# A helical minibinder against a RidA family protein

A tryptophan, flanked by a lysine and a phenylalanine, lies near the end of a helix in the RidA family protein from Hyphomicrobiales that served as the target here. The binder was a helical miniprotein of 66 residues. All structures and binding effects described below were inferred by computation, and none was observed in an experiment.

Target sequence: MPRTIIATEAAPATPPSYSQAVKAAGLIFVSGTAPIDPATGQLVKGPVQVQVAQCLRNISAILVAAGSSLEKAASATLIVADEGDFAGANEEWLKWFPDNLPARQGAKMPVRIADMKVSIAMIAEA

Starting binder sequence: SSREFHLRIIGIEKEHAEEALREIKDIIKKHGGNLDEESRKEVEALEASAKRIYKQIEDIIKAMNQ

Modelled complex:
Amino acid sequence: MPRTIIATEAAPATPPSYSQAVKAAGLIFVSGTAPIDPATGQLVKGPVQVQVAQCLRNISAILVAAGSSLEKAASATLIVADEGDFAGANEEWLKWFPDNLPARQGAKMPVRIADMKVSIAMIAEA
Amino acid sequence: SSREFHLRIIGIEKEHAEEALREIKDIIKKHGGNLDEESRKEVEALEASAKRIYKQIEDIIKAMNQ
Repeated sequence: MPRTIIATEAAPATPPSYSQAVKAAGLIFVSGTAPIDPATGQLVKGPVQVQVAQCLRNISAILVAAGSSLEKAASATLIVADEGDFAGANEEWLKWFPDNLPARQGAKMPVRIADMKVSIAMIAEA
Repeated sequence: SSREFHLRIIGIEKEHAEEALREIKDIIKKHGGNLDEESRKEVEALEASAKRIYKQIEDIIKAMNQ
């Protein structure tokens, strides 16, 4: 079987249009992950640093379910709603990834969602 | 090392939990304990966030000891 679908209740549910992550080719492809608390299903409100932390917490749960960890992050997409939040997002990011930095790209959100400032997609080694 | 990574995450998460608790105290103090509906919802969200974070820290510590 060339691909494995990853799903865990320890991270937010996704819409029916995509998976939380897919394991393939020695890598784990984690979908754009919102700063939602999986226990409540609610967006964590606050400054962008708080939301980055929740995104990374959710991604960590997905990677662990796939047999990996944030330590194995290879690439990420940092997706912000507003340009003004990029610096704060980067500030929090560097706390979690102070060395062995993954590749990273930036993007603007395709649609505005109330109170959501950031989401993060990631690729990690399996 | 994996241990070093986990200790870093614990430190980051502890600071986030403490910030949430400080914000709760500030909100309650500002209102003299008489919160409106909007402030009450904000406090409840911060409490839930802090509880989740402490549970996650506990789980990380358990994993490190195995």

The starting design could not be placed on the target with confidence. Each variant was built from the best design so far and compared with it.

## The binder's first helix

The first variant combined p.Phe5Leu and p.Glu13Asn, and predicted affinity declined from the starting design. It exchanged an aromatic ring for a branched side chain and removed a negative charge. Neither design had a reliable binding position, so contacts could not explain the difference.

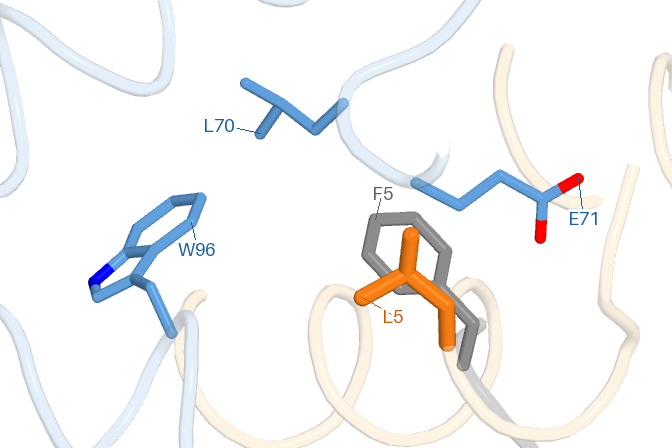
Binder replacement p.Phe5Leu with target Leu70, Glu71 and Trp96; close-ups show the old side chain in gray, the new one in orange and target residues in blue. Dashes in these pictures mark polar contacts in a single prediction; some don't hold up in repeat predictions, and the text doesn't count them.

For p.Phe5Tyr with p.Glu13Arg, the predicted reading was a loss in affinity. Adding a hydroxyl to the ring at position 5 and reversing the charge at position 13 left the binder's placement unresolved.

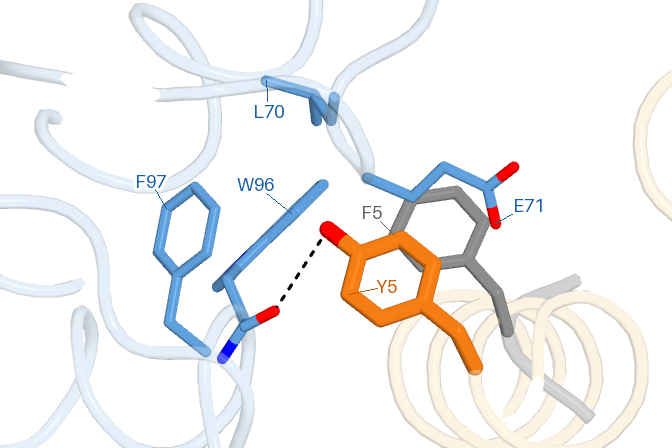
Binder replacement p.Phe5Tyr with target Leu70, Glu71, Trp96 and Phe97.

When the binder acquired p.Arg8Ile and p.Ile12Tyr, the complex was expected to be less stable. The helix had lost a positive charge and gained an aromatic ring one turn along, but no dependable interface emerged.

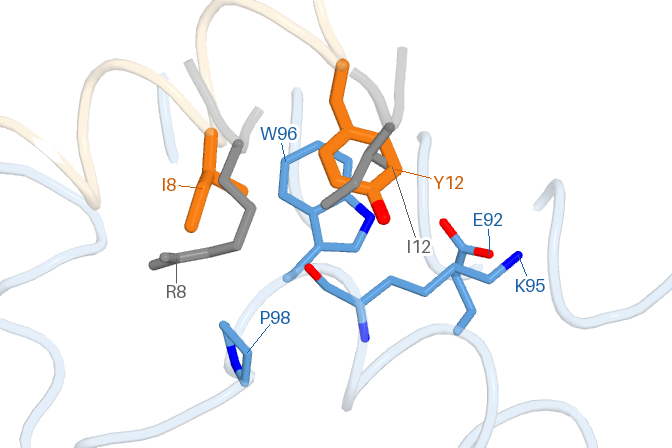
Binder replacements p.Ile12Tyr and p.Arg8Ile with target Glu92, Lys95, Trp96 and Pro98.

The pairing of p.Ser2Lys and p.Phe5Tyr brought a decline in computed affinity. With a lysine near the amino terminus accompanying the tyrosine, there were still no trustworthy contacts to interpret. The starting design remained the best design so far.

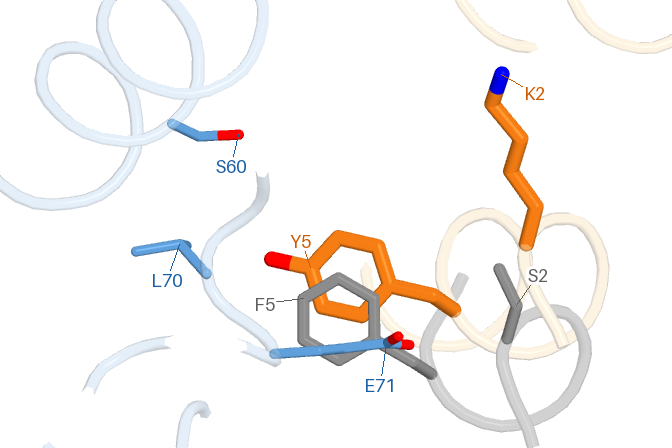
Binder replacements p.Phe5Tyr and p.Ser2Lys with target Ser60, Leu70 and Glu71.

## Positions on both binder helices

For p.His16Tyr with p.Arg52Val, the prediction was a large gain in affinity. The binder now occupied a well-defined site. Tyr16, in its first helix, rested against target Ala53 and formed a hydrogen bond with target Glu92. Val52, in its second helix, lay against Ala39 in a target loop.

Tyrosine offers a nonpolar ring and a hydroxyl at its tip, which plausibly suited an alanine with a carboxylate nearby. The compact valine may likewise have fitted the loop better than a long, charged arginine. Their separate contributions were unknown, and both were carried forward.

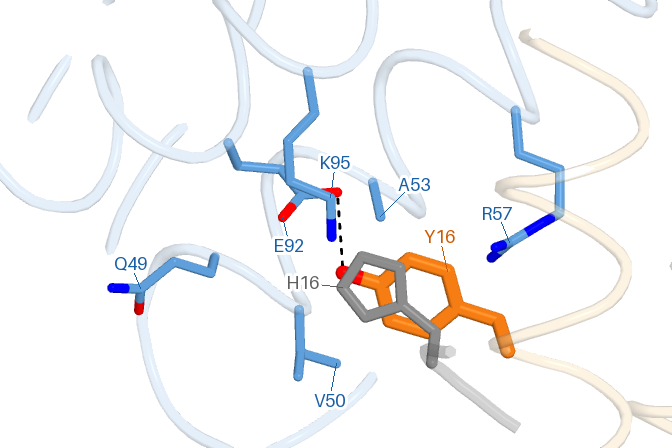
Binder replacement p.His16Tyr with target Ala53, Arg57, Glu92 and Lys95.

Given p.Ala45Tyr and p.Val52Glu, the binder was predicted to form a less stable complex. Binder Ala45 had only grazed target Thr40, and the larger tyrosine merely brushed target Val44 and Lys45. Binder Glu52 exchanged the valine's contact with Ala39 for packing against target Pro38 and a hydrogen bond to target Gln54, but its charge lay close to target Asp37.

Repulsion between the carboxylates may have outweighed the new bond. A salt bridge from binder Arg8 to target Asp99 also disappeared. Neither replacement was kept.

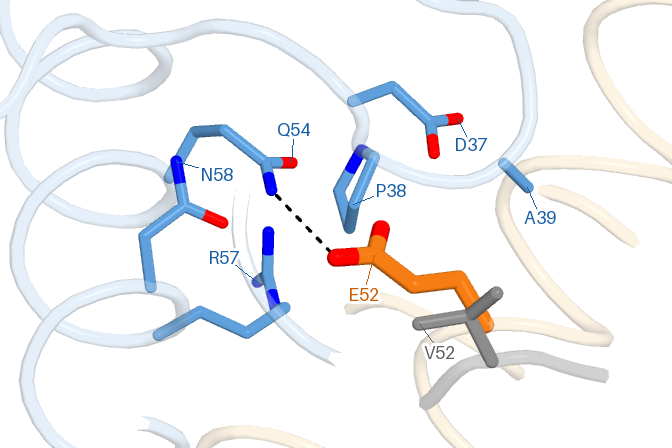
Binder replacement p.Val52Glu with target Asp37, Pro38, Ala39 and Gln54.

With p.Tyr16Trp and p.Gln56Glu, modelled affinity fell far below that of the best design so far. Binder Tyr16 had engaged target Ala53 and Glu92, while binder Gln56 had leaned on target Arg57. The variant had no reliable placement. Tryptophan is bulkier than tyrosine and lacks its hydroxyl, and glutamate replaces a neutral amide with a charge, so either could have been responsible. A nearby arginine was evidently no guarantee that an acid would help.

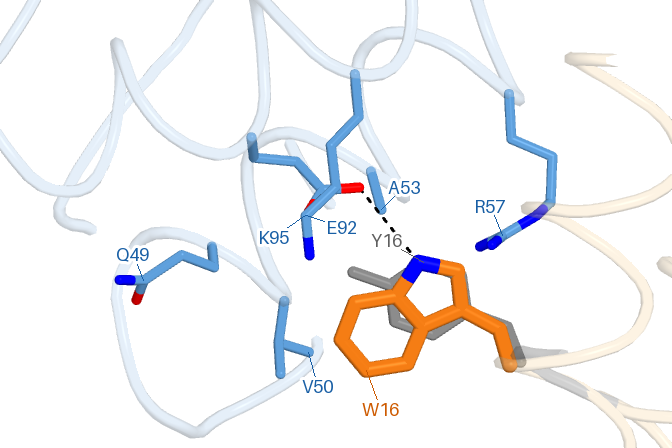
Binder replacement p.Tyr16Trp with target Ala53, Arg57, Glu92 and Lys95.

## Around target Glu71 and Trp96

The computed verdict on p.Ser2Asn with p.Phe5Arg was a large loss in affinity. Binder Ser2 had been hydrogen bonded to target Glu71, including through backbone, and binder Phe5 had nestled against target Leu70, Glu71 and Phe97. After the replacements, the binding position became uncertain. Arginine probably made a poor substitute for a ring among hydrophobic neighbours, although the change to the serine may also have mattered.

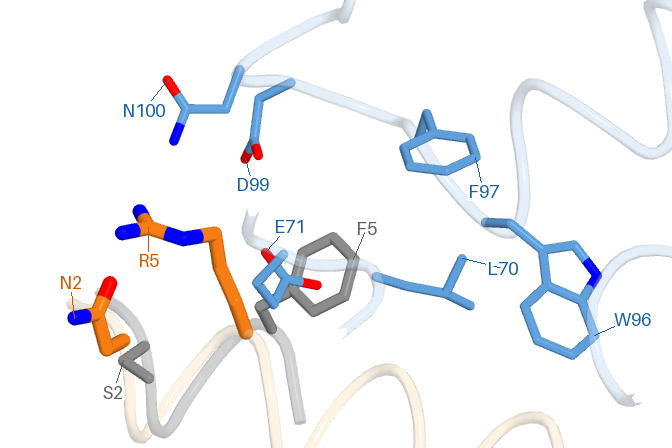
Binder replacements p.Phe5Arg and p.Ser2Asn with target Leu70, Glu71, Trp96 and Phe97.

Once the binder carried p.His6Lys and p.Glu58Asp, the complex was expected to be more stable. Binder His6 had made only glancing contact with target Ser69 and Glu71, whereas Lys6 formed a salt bridge with Glu71. A long, flexible side chain with a dependable positive charge was a natural partner for that carboxylate.

The backbone hydrogen bond between binder Ser2 and Glu71 was lost, and binder position 58 had no persistent target contact with either acid. The salt bridge was thus the likelier explanation, though it was not tested alone. Both replacements entered the best design so far.

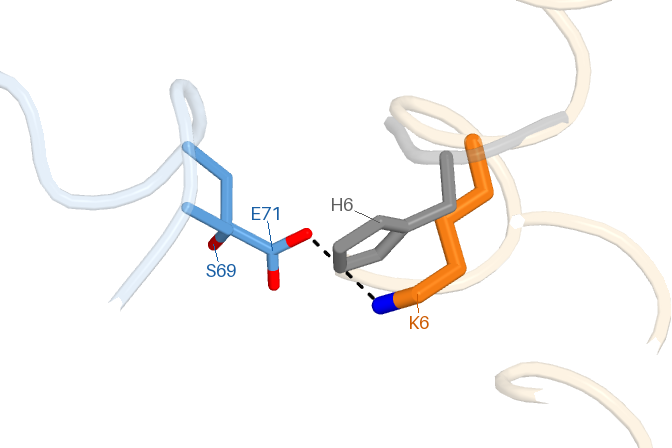
Binder replacement p.His6Lys with target Ser69 and Glu71.

Combining p.Phe5Met and p.Arg8Met produced a steep decline in predicted affinity. Binder Phe5 had still been seated against target Leu70, Glu71 and Phe97, and binder Arg8 had lain along target Pro98. The variant could not be confidently placed. Methionine is hydrophobic, but it supplies neither the rigid face of a ring nor the charge and hydrogen bond donors of arginine, and either absence may have weakened the fit.

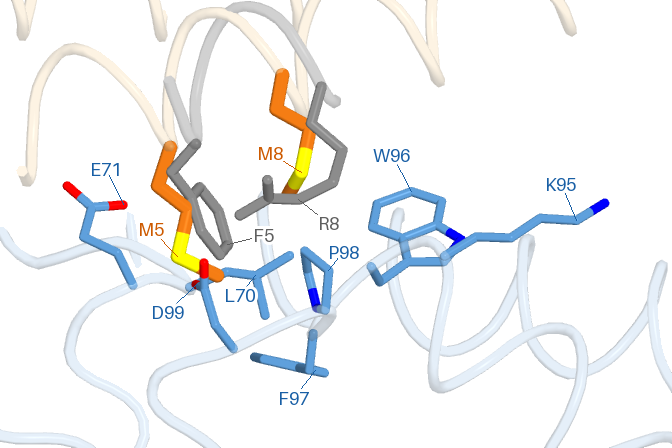
Binder replacements p.Phe5Met and p.Arg8Met with target Leu70, Glu71, Phe97 and Pro98.

## The target helices bearing Arg57 and Trp96

For p.Ile12Leu with p.Gln56Gly, the prediction pointed to a large loss in affinity. Binder Ile12 had packed against target Lys95 and Trp96, and binder Gln56 had both rested on target Arg57 and hydrogen bonded to its backbone. No well-defined interface remained. Leucine keeps the size of isoleucine but branches differently, while glycine removes the side chain and tends to destabilize a helix. The glycine was the more drastic change, but the leucine could not be assumed harmless.

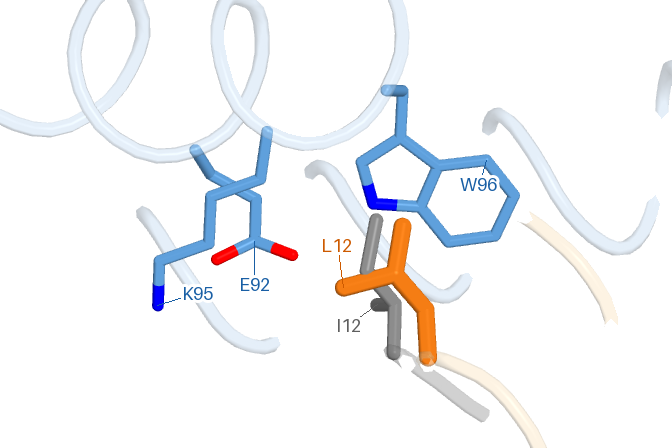
Binder replacement p.Ile12Leu with target Glu92, Lys95 and Trp96.

With p.Ile12Glu and p.Gln56Asp at those same positions, the modelled complex was far less stable. Its geometry again became unreliable. Glutamate put a charge where a hydrocarbon side chain had covered target Trp96. Aspartate is shorter than glutamine and has no amide to donate a hydrogen bond to the backbone of target Arg57. Both were plausible costs, and the best design so far kept Ile12 and Gln56.

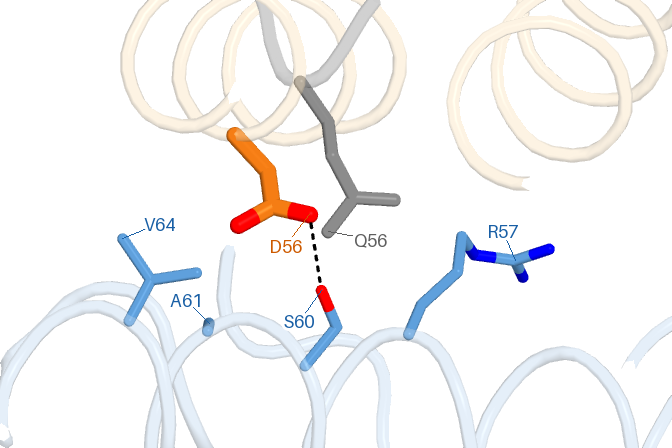
Binder replacement p.Gln56Asp with target Arg57, Ser60, Ala61 and Val64.

The variant bearing p.Phe5Tyr and p.Glu13His improved on the best design so far in predicted affinity. Binder Tyr5 retained the phenylalanine's packing against target Leu70 and Glu71, traded Phe97 for Trp96, and formed a hydrogen bond to the Trp96 backbone. Binder His13 lay against target Arg57 and Trp96 as the glutamate had, but gave up the salt bridge to Arg57.

Other contacts shifted too. Binder Arg8 gained a hydrogen bond to the backbone of target Lys95. Binder Tyr16 now packed against Arg57 in place of Glu92, and binder Gln56 moved its hydrogen bond from the backbone of Arg57 to that of target Ala10.

Both replacements were carried forward. Tyr5 had earlier appeared in variants predicted to bind less well, with different partner replacements and no defined interface. Any benefit from its hydroxyl therefore seemed to depend on the rest of the binder.

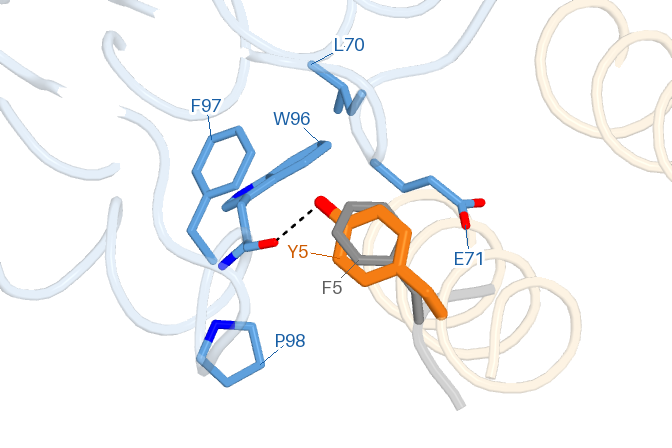
Binder replacement p.Phe5Tyr with target Leu70, Glu71, Trp96 and Phe97.

## The flanks of the site and the binder's other surfaces

The computed reading of p.Ile9Thr with p.Gln56Glu was a large loss in affinity. Binder Ile9 had packed against target Trp96, while binder Gln56 had bonded to the Ala10 backbone and touched target Ala61. The variant lost its defined placement. Threonine offers less nonpolar surface than isoleucine, and a charged glutamate cannot donate hydrogen bonds as glutamine does. Every variant that replaced Gln56 had fared much worse, though always with a second replacement that could share the blame.

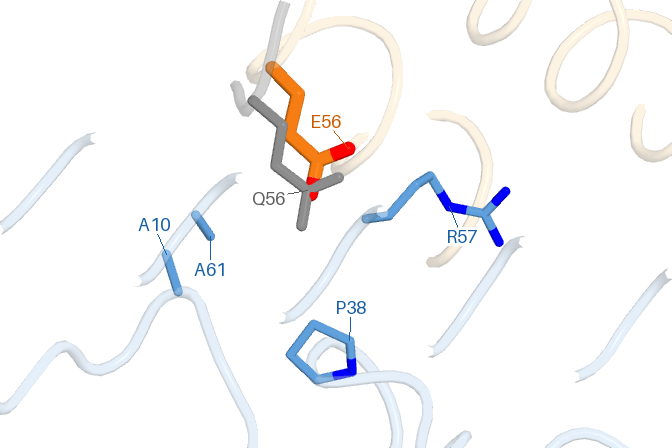
Binder replacement p.Gln56Glu with target Ala10, Pro38, Arg57 and Ala61.

When the binder took on p.Tyr5Thr and p.Ser49Asp, the complex was predicted to be much less stable. Its position on the target was no longer clear. Threonine was probably too short to reproduce the contacts of binder Tyr5 with target Leu70, Glu71 and Trp96. Binder Ser49 had been hydrogen bonded to target Asp37, so aspartate would have set one acid against another, recalling the situation with binder Glu52. Neither replacement was kept.

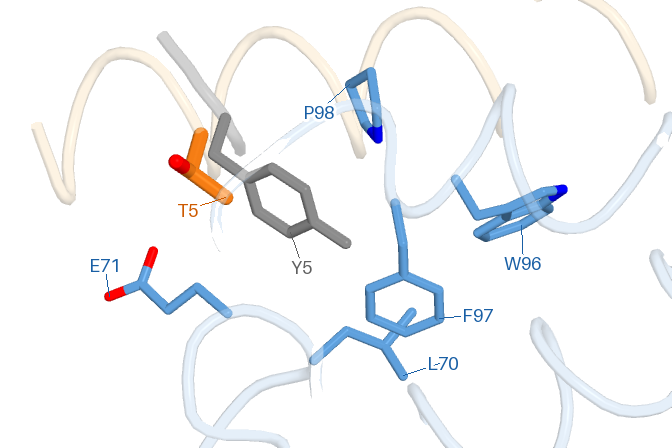
Binder replacement p.Tyr5Thr with target Leu70, Glu71, Trp96 and Phe97.

With p.Ala20Lys and p.Arg22Lys, computed affinity rose above that of the best design so far. Both positions lay in the binder's first helix, and neither made lasting contact with the target before or after. The contacts did not explain the gain. Both lysines were retained.

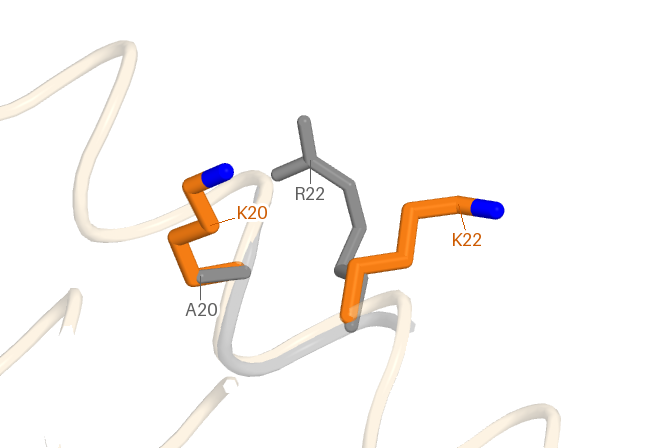
Binder replacements p.Ala20Lys and p.Arg22Lys, with no target residue near enough to be drawn.

## What the target favored

That variant was the best design overall, with a confidently modelled interface and much stronger predicted binding than the start. It carried p.Phe5Tyr, p.His6Lys, p.Glu13His, p.His16Tyr, p.Ala20Lys, p.Arg22Lys, p.Arg52Val and p.Glu58Asp.

Final binder sequence: SSREYKLRIIGIHKEYAEEKLKEIKDIIKKHGGNLDEESRKEVEALEASAKVIYKQIDDIIKAMNQ

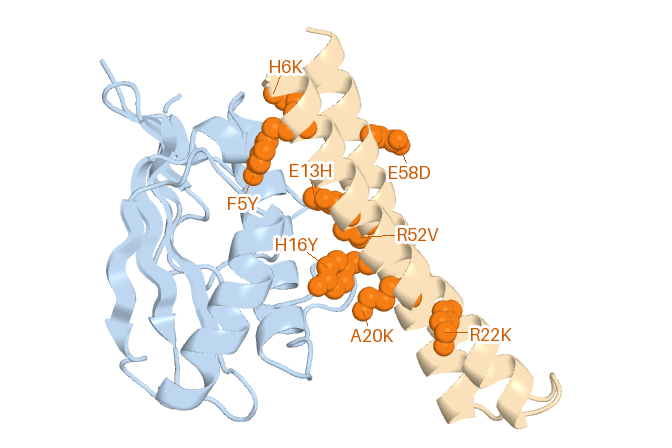
The whole final complex, with the target in pale blue, the binder in pale orange and side chains that differ from the start as orange spheres.

The predictions favored a first helix that surrounded target Trp96 with rings and branched hydrocarbons: Tyr5, Ile9, Ile12 and His13. Position 5 was best served by an aromatic residue, with tyrosine adding a bond to the target backbone. At one end of this patch, binder Ser2 and Lys6 supplied a hydroxyl and a positive charge for target Glu71, and Arg8 met target Pro98 and the Lys95 backbone. At the other, Tyr16 offered a ring to target Ala53 and Arg57 and a hydrogen bond to Glu92.

On the second helix, the predictions favored uncharged side chains: a small hydroxyl at position 49 for target Asp37, a compact valine at 52 for Pro38 and Ala39, an isoleucine at 53 against Arg57, and a glutamine at 56 reaching Ala10 and Ala61.

Because replacements came in pairs, the cautions were inferences too. The predictions argued against acids at binder positions 49 and 52, near target Asp37, and against exchanging Gln56 for an acid or glycine. They also disfavored removing the ring at position 5, enlarging Tyr16 to tryptophan, or disturbing the isoleucines that covered target Trp96.